The binder covers a face of its target where neighbouring strands lie side by side and loops gather at the edge. Greasy and aromatic side chains share this face with acids, a histidine and a lysine. The target is NapD, a bacterial chaperone that helps the nitrate reductase NapA mature. The binder is an antibody Fv, with heavy chain HC and light chain LC, each numbered sequentially along the chain shown. Both the structures and the binding outcomes described here are computed predictions; none of them is a measurement.

Target NapD: MPIGGFVINIDPTSKEKVLQELEKLEGVEIYGSDSKGNIVAVIDSETSEEMESSVEKISAINGVLTVGLTYLHAEDEVEKI
Starting design: VH: QVQLQQSRAELARPGASVKMSCKASGYTFTKIGMQWVKQRPGQALEWIGYIDPSSGSTKNNQKFKDKATLTADKSSSTAYMQLSSLTSDDSAVYYCARDLFGMDYWGQGTTLTVSS VL: DIVLTQSPAILSVTPGDSVSLSCRASQSIGDDLHWYQQRSHESPRLLITYATILMSGIPSRFSGNGSGTDFTLNINSVETEDFGMYFCQQSYSEPLTFGGGTKLEIK

In silico complex, binder last:
Amino acid sequence: MPIGGFVINIDPTSKEKVLQELEKLEGVEIYGSDSKGNIVAVIDSETSEEMESSVEKISAINGVLTVGLTYLHAEDEVEKI
Amino acid sequence: QVQLQQSRAELARPGASVKMSCKASGYTFTKIGMQWVKQRPGQALEWIGYIDPSSGSTKNNQKFKDKATLTADKSSSTAYMQLSSLTSDDSAVYYCARDLFGMDYWGQGTTLTVSS
Amino acid sequence: DIVLTQSPAILSVTPGDSVSLSCRASQSIGDDLHWYQQRSHESPRLLITYATILMSGIPSRFSGNGSGTDFTLNINSVETEDFGMYFCQQSYSEPLTFGGGTKLEIK
């Protein structure tokens, strides 16, 4: 059951709308943001394939520019990137 | 509510060992790594090491390699740090902290006093 | 080891003043710089992750900027609860290291 930490870079003018869309996604939790369009979030998924699907869904949100992995725990290992 | 509850203050003699604990609640203990940090008055904070609670794998600051031993008990959601061969330089407050986007939650600290 | 140099060591201000606290790294660390507040008799509290990102629950008067070697924590309109110690910490390479701290105190 993987858990990943992500930095999501967005168009800053879309922040409210992007946050609303992120709240609709199961297993996604927001931990912080800045005024330059960076958001830190956790994705907690049952499988690696499910996590990849969540990343794809986040990437498709209007206003999302990039999704970068900063932390991954998969199976029984923690990996800092 | 994430909480890290650390064990009570310790008083020890030079040459002894102590084992302090850090009990996690409010999240899945095995999914997020745990850091240990030393704080002495008038000195910078020092990183002691890190443990992955799921595997028991550790990373240690070389300075503390022969001083501190990190372990974790999954069944009690508790991380442990044992300090050995104590000297007065080991007198400090010791913190555990959860490692997610930085050290995002800290325990209340355990004060160790090593009497001369 | 990566040395983080914080300046000034002590910053004396009146509530309502705006201040900037500096952290300089001995080599480039990208954005891998985090800021903590420690009030008297309390544990440290994470304010800013990855140089600029404000953690949820931290007041918006706090902000961070910088990358590479020079980093700044800004506090706009200091409030009485803001007095205490501030530390930067790098996560670019092991061992993880902290700055020596800046004490923010009332003038």
């Amino acid at each position: 059951m993987p858990i990943g930490g992500f930095v999501i870079n967005i168009d800053p003018t879309s922040k409210e709308k992007v946050l609303q869309e992120l709240e609709k996604l199961e297993g996604v939790e927001i931990y912080g943001s800045d005024s330059k369009g960076n958001i830190v979030a956790v994705i907690d998924s049952e499988t690696s394939e499910e996590m990849e699907s969540s990343v794809e869904k986040i990437s498709a949100i209007n206003g999302v520019l990039t999704v970068g992995l900063t932390y991954l725990h998969a199976e029984d290992e923690v990996e800092k990137i | 509510q994430v909480q890290l509850q650390q064990s009570r203050a310790e008083l020890a003699r030079p040459g002894a060992s102590v084992k302090m604990s850090c009990k996690a609640s409010g999240y899945t203990f095995t999914k997020i790594g745990m850091q240990w940090v030393k704080q002495r008055p008038g000195q910078a904070l020092e990183w002691i090491g890190y443990i992955d609670p799921s595997s028991g794998s550790t990373k240690n600051n070389q300075k503390f390699k022969d001083k501190a031993t990190l372990t974790a008990d999954k069944s009690s959601s508790t991380a442990y740090m044992q300090l050995s061969s104590l000297t007065s330089d080991d007198s400090a407050v010791y913190y555990c902290a959860r490692d997610l986007f930085g050290m995002d939650y800290w325990g209340q600290g355990t004060t160790l006093t090593v009497s001369s | 080891d990566i040395v983080l140099t914080q300046s000034p060591a002590i910053l004396s201000v009146t509530p309502g003043d705006s201040v900037s606290l500096s952290c300089r790294a001995s080599q480039s660390i990208g954005d891998d710089l985090h800021w903590y507040q420690q009030r008297s008799h309390e544990s440290p509290r994470l304010l800013i992750t990855y140089a600029t990102i404000l953690m949820s629950g931290i007041p918006s008067r706090f902000s961070g900027n910088g990358s590479g070697t020079d980093f700044t924590l800004n506090i706009n309109s200091v409030e009485t609860e803001d007095f205490g110690m501030y530390f930067c910490q790098q996560s670019y390479s092991e061992p993880l290291t902290f700055g020596g701290g800046t004490k923010l105190e009332i003038k």

In the starting design, HC CDR3 lies over target Tyr31, Val40 and Val42, while HC Lys31 forms a salt bridge with target Asp44. LC CDR2 runs along target Tyr31 to Asp34. Which of these features can change, and which cannot?

Q: Take the starting design and put serine in place of HC Asp52 (CDR2), asparagine in place of HC Leu100 (CDR3) and aspartate in place of LC Ser56 (CDR2). What follows?

A: The variant is predicted to bind far more weakly, so the starting design remains the best design so far. There, Leu100 rests on target Tyr31, Val42 and Tyr71, Asp52 hydrogen-bonds the backbone of target Val78, and Ser56 bonds to target Tyr31. The variant's placement is too uncertain to read new contacts. Polar asparagine probably suits Leu100's greasy surroundings poorly, but the changes are not separated.

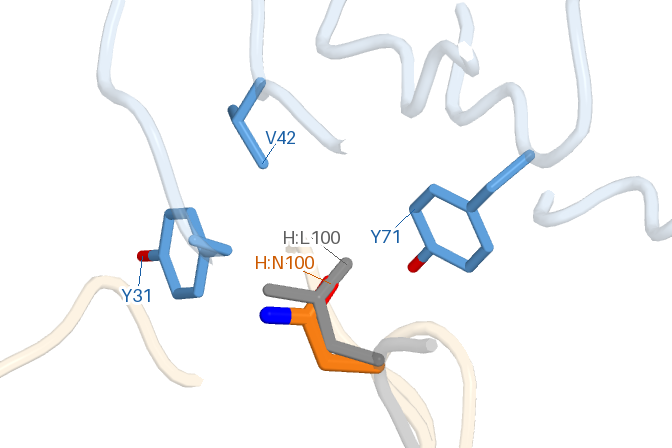
Asparagine (orange) in place of HC Leu100 (gray), laid onto the earlier pose, with target Tyr31, Val42 and Tyr71 in blue. Here and below, any dashes link polar atoms that lie close in one sampled model; the text counts only contacts that most of the models share.

Q: Now arginine replaces HC Lys31 (CDR1), lysine replaces HC Leu100, serine replaces HC Phe101 (CDR3) and isoleucine replaces LC Leu54 (CDR2). Does the interface hold?

A: Predicted affinity decreases sharply, and the best design so far stands. Before the changes, Lys31 pairs with target Asp44, Phe101 covers target Tyr31 and Val40 among others, and Leu54 bonds backbone to backbone with target Ser33. Afterwards the model settles on no reliable arrangement. Arginine keeps the positive charge at 31, so a likelier problem is charged lysine where Leu100 met greasy and aromatic groups.

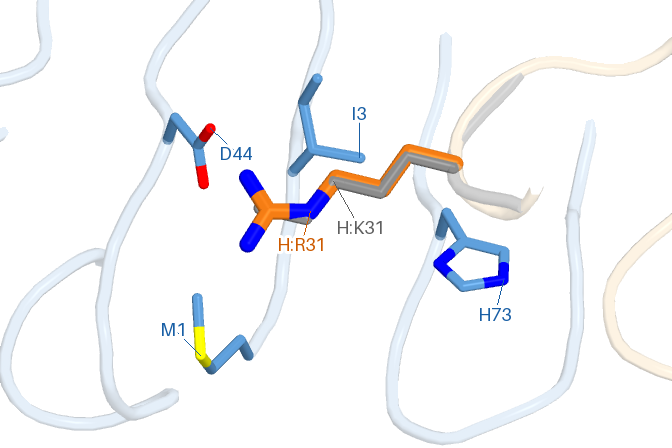
Arginine in place of HC Lys31, laid onto the earlier pose, near target Met1, Ile3, Asp44 and His73.

Q: What if glycine takes the place of HC Ile32 (CDR1), leucine of HC Phe101, phenylalanine of LC Tyr50 (CDR2) and arginine of LC Ile53 (CDR2)?

A: This is predicted to be very harmful, and nothing is carried forward. Ile53 had nestled against target Gly32, Ser33, Asn38 and Val40, and Tyr50 against target Thr70; Ile32 had only brushed target Tyr71. The new contacts cannot be read with confidence. Arginine's charge and length may fit poorly where Ile53 sat, though that remains one suspect among several.

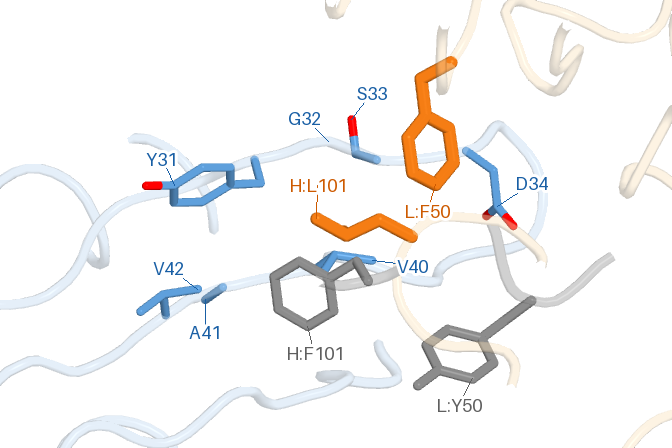
Leucine in place of HC Phe101 and phenylalanine in place of LC Tyr50, near target Tyr31 to Asp34 and Val40 to Val42.

Q: Consider arginine in place of HC Ser54 (CDR2), proline in place of HC Phe101, serine in place of LC Thr52 (CDR2) and leucine in place of LC Glu94 (CDR3). Better or worse?

A: Much worse: the variant is predicted to bind far more weakly than the best design so far. Ser54 had bonded to target His73 and to the backbone of target Asp76, and Thr52 to target Asp34, while Glu94 had no lasting contact. Since no dependable placement emerges, the contacts cannot say which change does the damage.

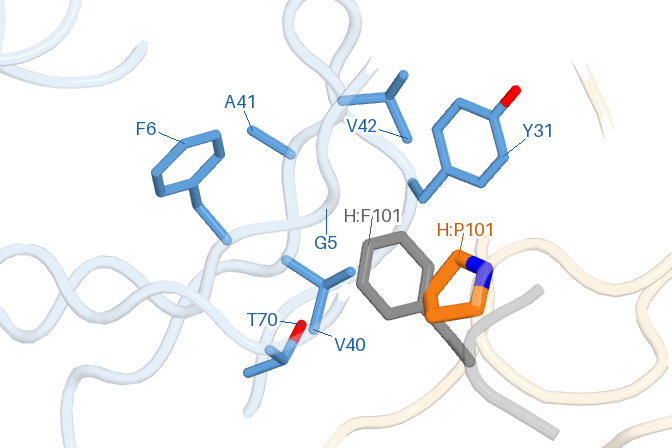
Proline in place of HC Phe101, near target Gly5, Tyr31, Val40 and Val42.

Q: Suppose aspartate replaces HC Ser55 (CDR2), threonine replaces HC Asp99 (CDR3) and glycine replaces LC Asp31 (CDR1). What becomes of the binder?

A: Predicted affinity drops steeply, and the best design so far is unchanged. Asp99 had formed a salt bridge with target Lys80; uncharged threonine cannot, and only grazes target Tyr71. The whole binder also shifts, losing the bonds from HC Asp52 and HC Ser54 to the target's backbone. Positions 55 and 31 make no firm contact afterwards. Whether the lost charge pair drives the result is unsettled.

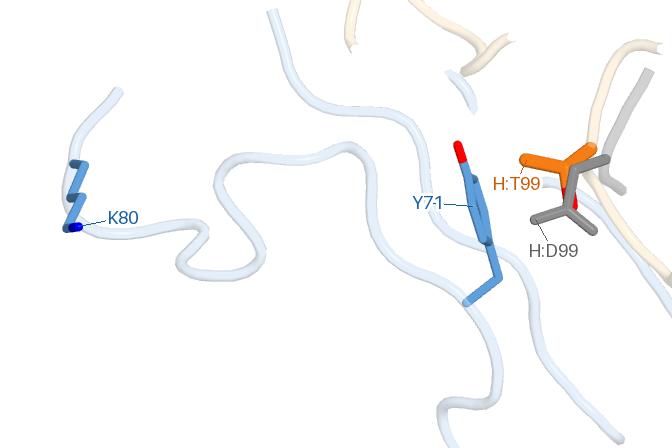
Threonine in place of HC Asp99, near target Tyr71 and Lys80.

Q: Next, serine stands in place of HC Asp99, proline in place of HC Phe101, glycine in place of LC Asp31 and arginine in place of LC Glu94. How does this fare?

A: The combination is predicted to be strongly harmful and is set aside. Serine, like threonine, has no charge to offer target Lys80, and proline gives up the aromatic ring that Phe101 laid over target Tyr31 and Val40. LC positions 31 and 94 had no steady partner beforehand. With the pose unresolved, these are differences, not proven causes.

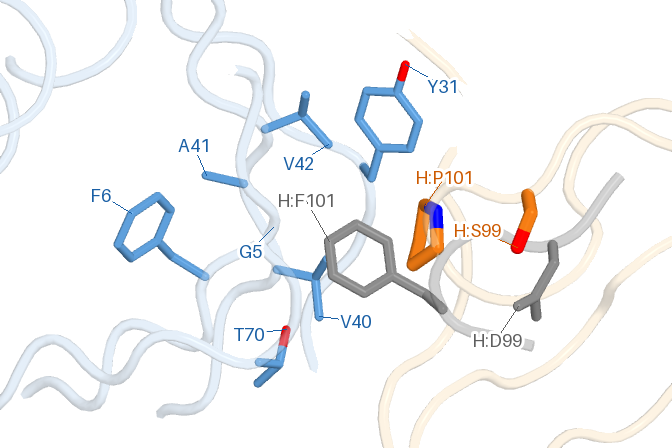
Proline in place of HC Phe101 and serine in place of HC Asp99, near target Tyr31, Val40, Val42 and Thr70.

Q: What about arginine in place of HC Asp99, asparagine in place of LC Asp32 (CDR1), phenylalanine in place of LC Tyr50 and proline in place of LC Ser91 (CDR3)?

A: The variant is predicted to bind more tightly, and all four changes are carried forward. Arg99 gives up the salt bridge and merely brushes target Tyr71. Phe50 still lies on target Thr70, probably because it keeps the aromatic ring. Elsewhere, HC Lys31 reaches target Met1, HC Asp52 now bonds to target His73, and HC Arg98 to target Tyr31. Asn32 and Pro91 find no firm contact, and no single change can claim the gain.

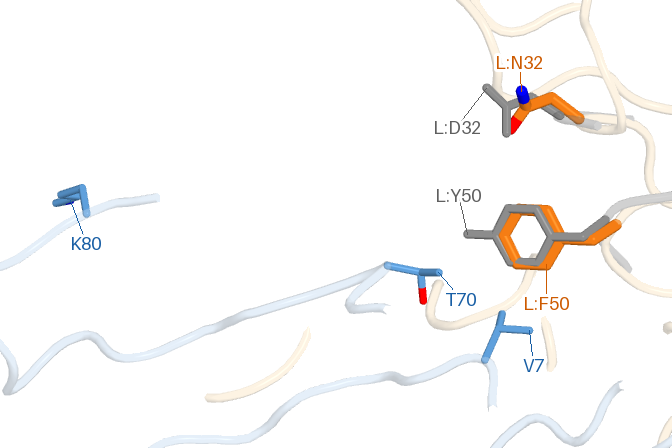
Phenylalanine in place of LC Tyr50 and asparagine in place of LC Asp32, near target Val7, Thr70 and Lys80.

Q: From this new best design so far, lysine replaces HC Ser54, alanine replaces LC Asn32, serine replaces LC Thr52 and serine returns in place of LC Pro91. What now?

A: Predicted affinity decreases, plainly though not drastically, so the best design so far stays. Lys54 rests on target His73 where Ser54 had hydrogen-bonded. Ser52 keeps both the bond and the contact with target Asp34, as its retained hydroxyl would suggest. HC Leu100 loses target Tyr31 and HC Phe101 loses target Ala41, but the contacts do not isolate a cause.

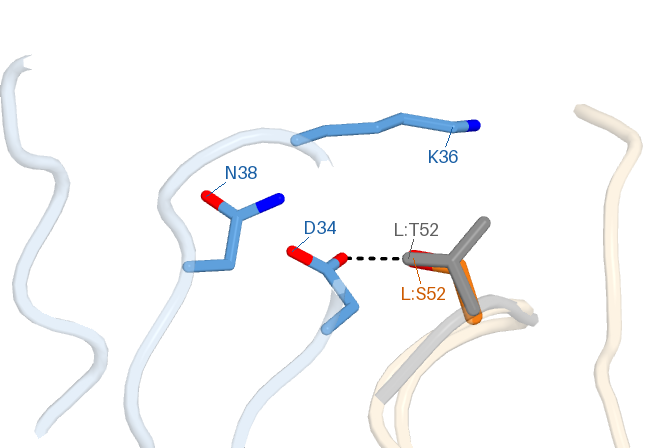
Serine in place of LC Thr52, near target Asp34, Lys36 and Asn38.

Q: Try proline in place of HC Phe101, tyrosine in place of HC Asp104 (CDR3) and leucine in place of LC Ser56. Gain or loss?

A: A gain: this variant is predicted to bind more tightly, and its three changes join the best design so far. Pro101 keeps target Tyr31 and Val40 but gives up Gly5, Ala41 and Val42. Tyr104 settles on target Tyr31, which Asp104 barely reached. Leu56 keeps its backbone pairing with the same tyrosine and trades a side-chain bond for greasy contact. More aromatic and greasy surface around target Tyr31 plausibly helps, though the three arrive together.

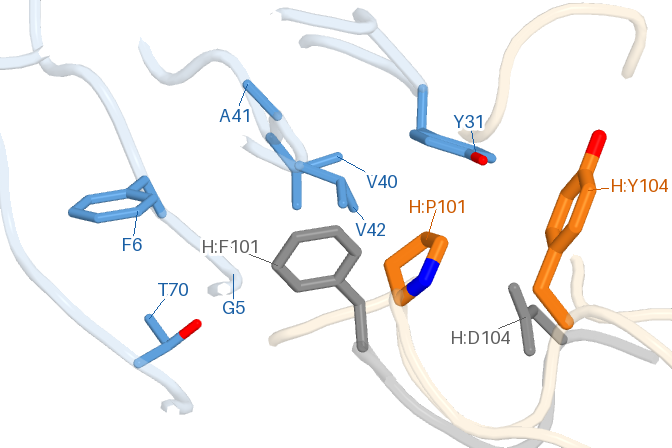
Proline in place of HC Phe101 and tyrosine in place of HC Asp104, near target Tyr31, Val40 and Val42.

Q: Let aspartate replace HC Tyr50 (CDR2), glutamate replace HC Tyr104 and serine replace LC Glu94. Is the interface disturbed?

A: Yes, badly: predicted affinity falls by a wide margin, and the earlier design is kept. Glu104 still touches target Tyr31, but it replaces an aromatic ring with a charged chain, a likely handicap. HC Ile32 also lets go of target Tyr71, and HC Asp52 loosens from target His73. HC 50 and LC 94 have no firm contact before or after.

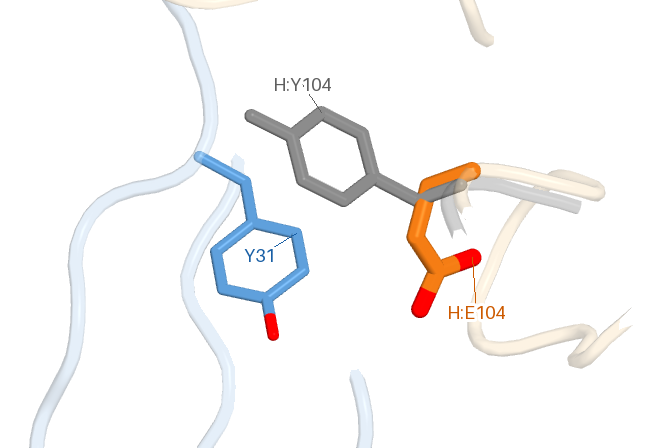
Glutamate in place of HC Tyr104, near target Tyr31.

Q: Phenylalanine now replaces HC Lys31, leucine replaces HC Ile32, lysine replaces HC Ser54 and isoleucine replaces LC Thr52. What is the effect?

A: The variant is predicted to be severely harmful, leaving the best design so far in place. Lys31 had been a hub, touching target Met1, pairing with Asp44 and bonding to the backbone of Ser45. Phenylalanine has no charge for target Asp44, which may matter here. Isoleucine likewise lacks the hydroxyl of Thr52, but the variant has no trustworthy pose to examine.

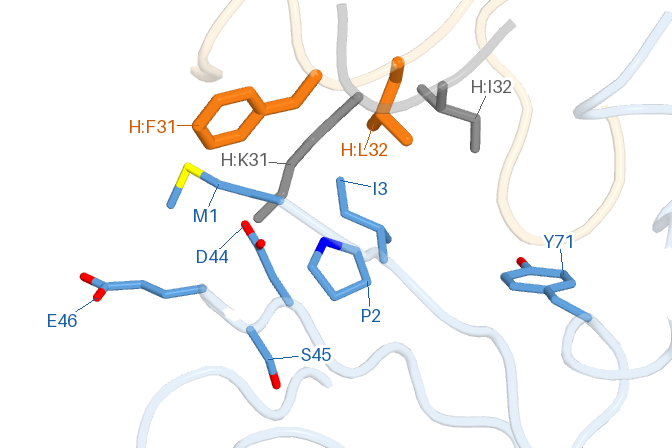
Phenylalanine in place of HC Lys31 and leucine in place of HC Ile32, near target Met1, Ile3, Asp44 and Ser45.

Q: How does the binder respond to glutamate in place of HC Asp52, tryptophan in place of HC Pro101, aspartate in place of LC Asn32 and arginine in place of LC Thr52?

A: Predicted affinity again decreases greatly, and none of these changes is kept. Asp52 had bonded to target His73, Pro101 had touched target Tyr31 and Val40, and Thr52 had held target Asp34. Where the new side chains go is unclear. Tryptophan is far bulkier than proline and may simply not fit, but the other changes could contribute.

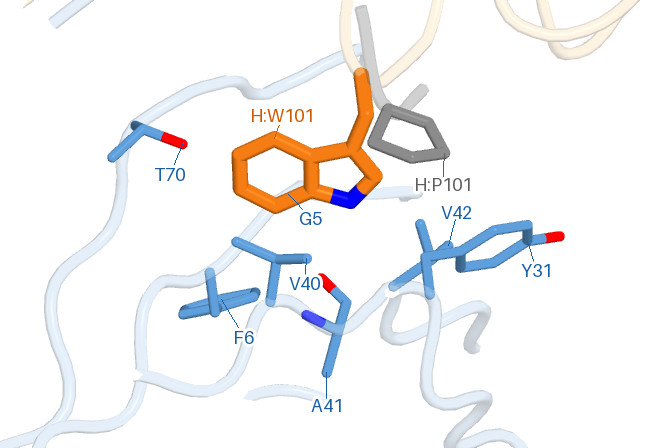
Tryptophan in place of HC Pro101, near target Tyr31, Val40 and Val42.

Q: Picture valine in place of HC Tyr105 (CDR3), tryptophan in place of LC Leu54 and alanine in place of LC Met55 (CDR2). Does binding survive?

A: The variant is predicted to bind far more weakly, so the best design so far holds its place. All three positions face the target: Tyr105 bonds to and covers target Tyr31, Met55 touches that same residue, and Leu54 pairs with the backbone of target Ser33. Valine offers neither ring nor hydroxyl, a probable loss at 105. No clear pose shows the rest.

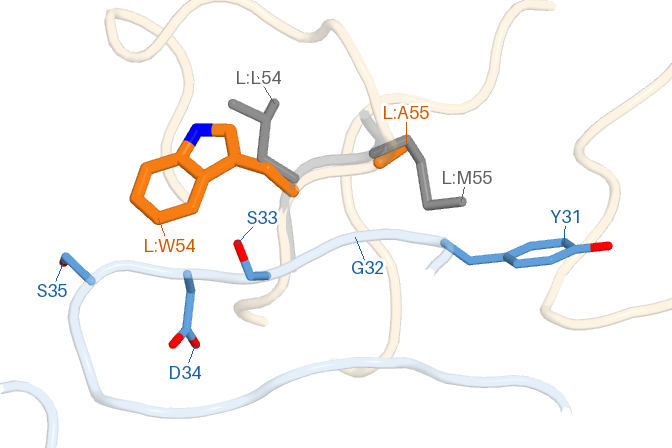
Tryptophan in place of LC Leu54 and alanine in place of LC Met55, near target Tyr31 to Ser35.

Q: What do glycine in place of HC Lys31, tyrosine in place of HC Ser55, tyrosine in place of HC Arg99 and arginine in place of LC Glu94 do together?

A: Together they are predicted to be very harmful. Gly31 only skims the target's first residues and His73; having no side chain, it cannot pair with target Asp44, a likely cost. Tyr99 touches target Tyr71 more faintly than Arg99 did. The binder shifts, and Arg94 lands on target Val78 while HC Ser54 regains target His73, yet these contacts do not rescue the prediction.

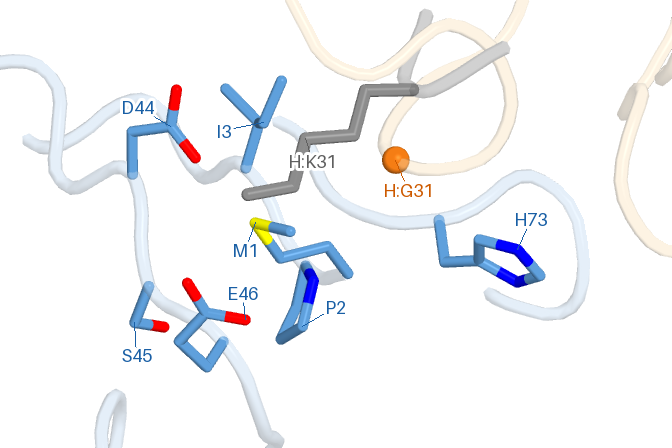
Glycine in place of HC Lys31, near target Met1, Ile3, Asp44 and His73.

Q: Threonine replaces HC Arg99, while starting residues return elsewhere: aspartate in place of HC Tyr104, tyrosine in place of LC Phe50 and serine in place of LC Leu56. What happens?

A: Predicted affinity drops heavily, and the best design so far is retained. Asp104 barely reaches target Tyr31, Ser56 swaps greasy contact there for a hydrogen bond, and Tyr50 keeps target Thr70 but loses Val7. Thr99 only grazes target Tyr71. Less aromatic and greasy cover over target Tyr31 is a reasonable explanation, though not an isolated one.

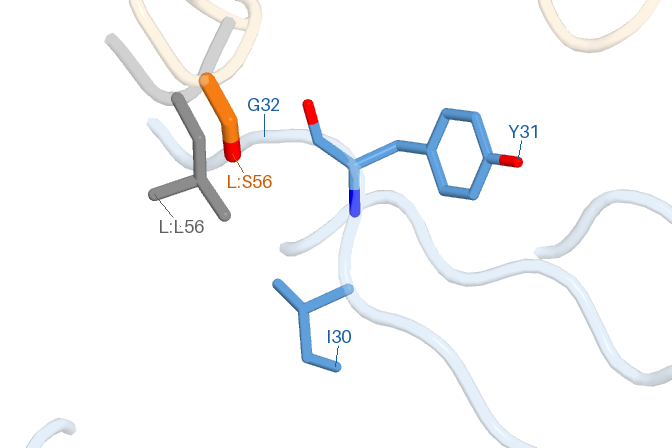
Serine in place of LC Leu56, near target Ile30, Tyr31 and Gly32.

Q: Put glutamate in place of HC Tyr50, aspartate in place of HC Ser55, glycine in place of LC Asp31 and leucine in place of LC Glu94. Which way does binding go?

A: Upward: the variant is predicted to be helpful and becomes the best design so far, with all four changes kept. Leu94 gains target Glu77 and Val78, where Glu94 had no firm contact; a greasy side chain plausibly suits the valine. Glu50 and Gly31 only brush the target, and Asp55 does not engage it. New contacts also appear from HC Lys59 to target Glu77, HC Gly102 to Glu79 and LC Asn32 to Ile81. The credit stays shared.

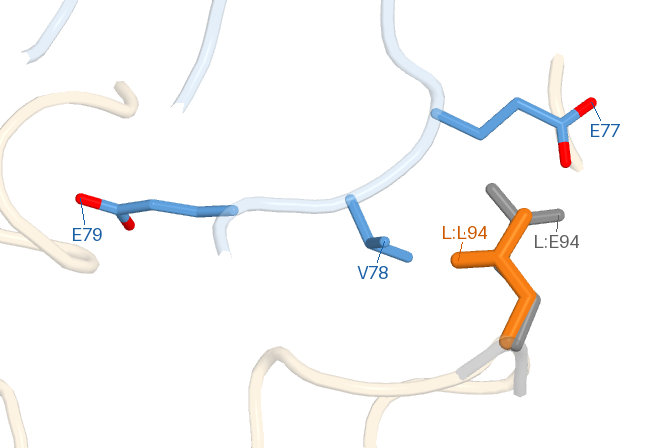
Leucine in place of LC Glu94, near target Glu77, Val78 and Glu79.

Q: Glycine replaces HC Asp52, proline replaces HC Leu100, asparagine replaces HC Tyr105 and glycine replaces LC Leu54. What does the model say?

A: The variant is predicted to bind more weakly, a clear but not extreme loss. Asn105 drops target Tyr31 altogether, perhaps because it lacks the aromatic ring. Gly52 loses its bond to target His73, and Pro100 shifts off target Gly4 and Glu79. Gly54 keeps its backbone pairing with target Ser33. HC Lys31 gains a salt bridge with target Glu46, which does not offset the decline.

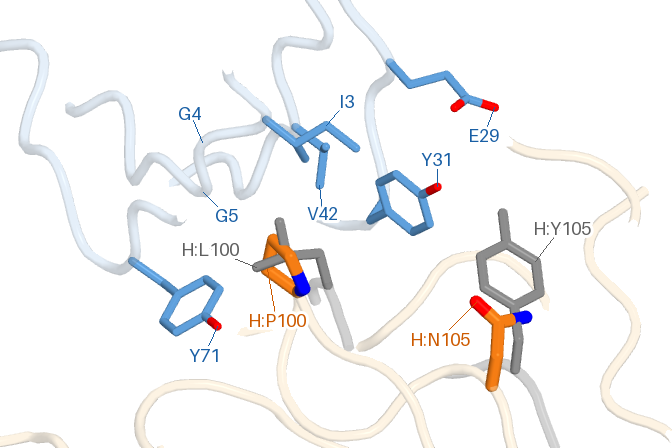
Proline in place of HC Leu100 and asparagine in place of HC Tyr105, near target Ile3, Gly5, Tyr31 and Tyr71.

Q: Finally, histidine replaces both HC Lys31 and HC Ile32, leucine replaces LC Pro91 and proline replaces LC Tyr92 (CDR3). Does the design tolerate this?

A: No; predicted affinity decreases greatly, and the best design so far is unchanged. His31 still touches target Met1 and Ile3 but loses the salt bridge with Asp44, plausibly because histidine is less reliably charged than lysine. His32 keeps target Ile3. In the light chain, Leu91 loses its pairing with target Glu79, and Pro92 loses Lys80. Either chain could account for the drop.

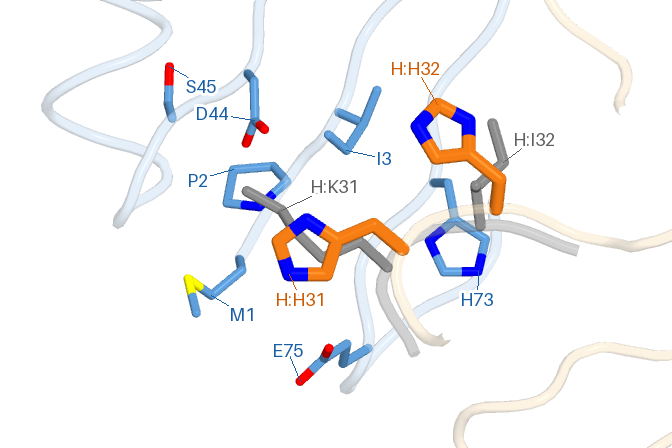
Histidine in place of HC Lys31 and of HC Ile32, near target Met1, Ile3, Asp44 and His73.

The overall best is therefore the variant that brought in Leu94 of LC, together with everything carried into it. It is predicted to bind far more tightly than the starting design.

Final design: VH: QVQLQQSRAELARPGASVKMSCKASGYTFTKIGMQWVKQRPGQALEWIGEIDPSDGSTKNNQKFKDKATLTADKSSSTAYMQLSSLTSDDSAVYYCARRLPGMYYWGQGTTLTVSS VL: DIVLTQSPAILSVTPGDSVSLSCRASQSIGGNLHWYQQRSHESPRLLITFATILMLGIPSRFSGNGSGTDFTLNINSVETEDFGMYFCQQPYSLPLTFGGGTKLEIK

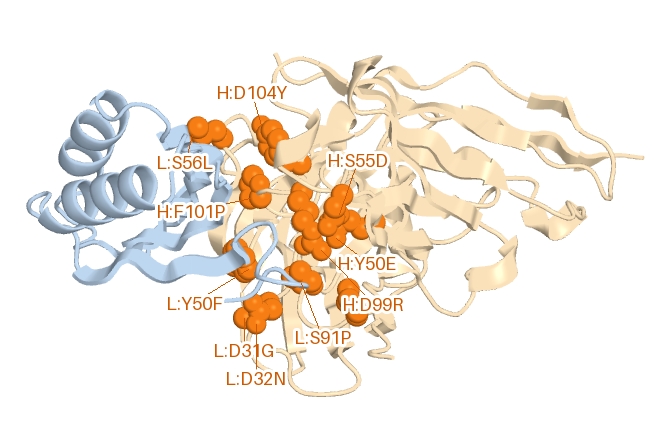
The whole final complex, with the target in pale blue, the binder in pale orange and the side chains that differ from the start as orange spheres.

What, then, does this target want from a binder? The predictions favor aromatic and greasy cover around target Tyr31: tyrosine at HC 104 and 105, and leucine at LC 56. They favor a lysine at HC 31 facing target Asp44; arginine, phenylalanine, glycine and histidine there all appear in losing variants. Leucine suits HC 100, while asparagine, lysine and proline all sit in weaker variants. An aromatic residue at LC 50 meets target Thr70, and a small hydroxyl side chain at LC 52 holds target Asp34. At LC 54, the backbone pairing matters more visibly than the side chain, since glycine preserves it.

Other lessons depend on context. Proline at HC 101, leucine at LC 94, aspartate at HC 55 and glycine at LC 31 each appear in both losing and winning company. At HC 99, arginine belongs to a winning variant although it gives up a salt bridge, so that charge pair is not essential. The predictions advise against acids at HC 104, and against charged or small polar residues at HC 100. Because changes were nearly always tested in groups, each of these preferences is a lead to test singly, not a settled rule.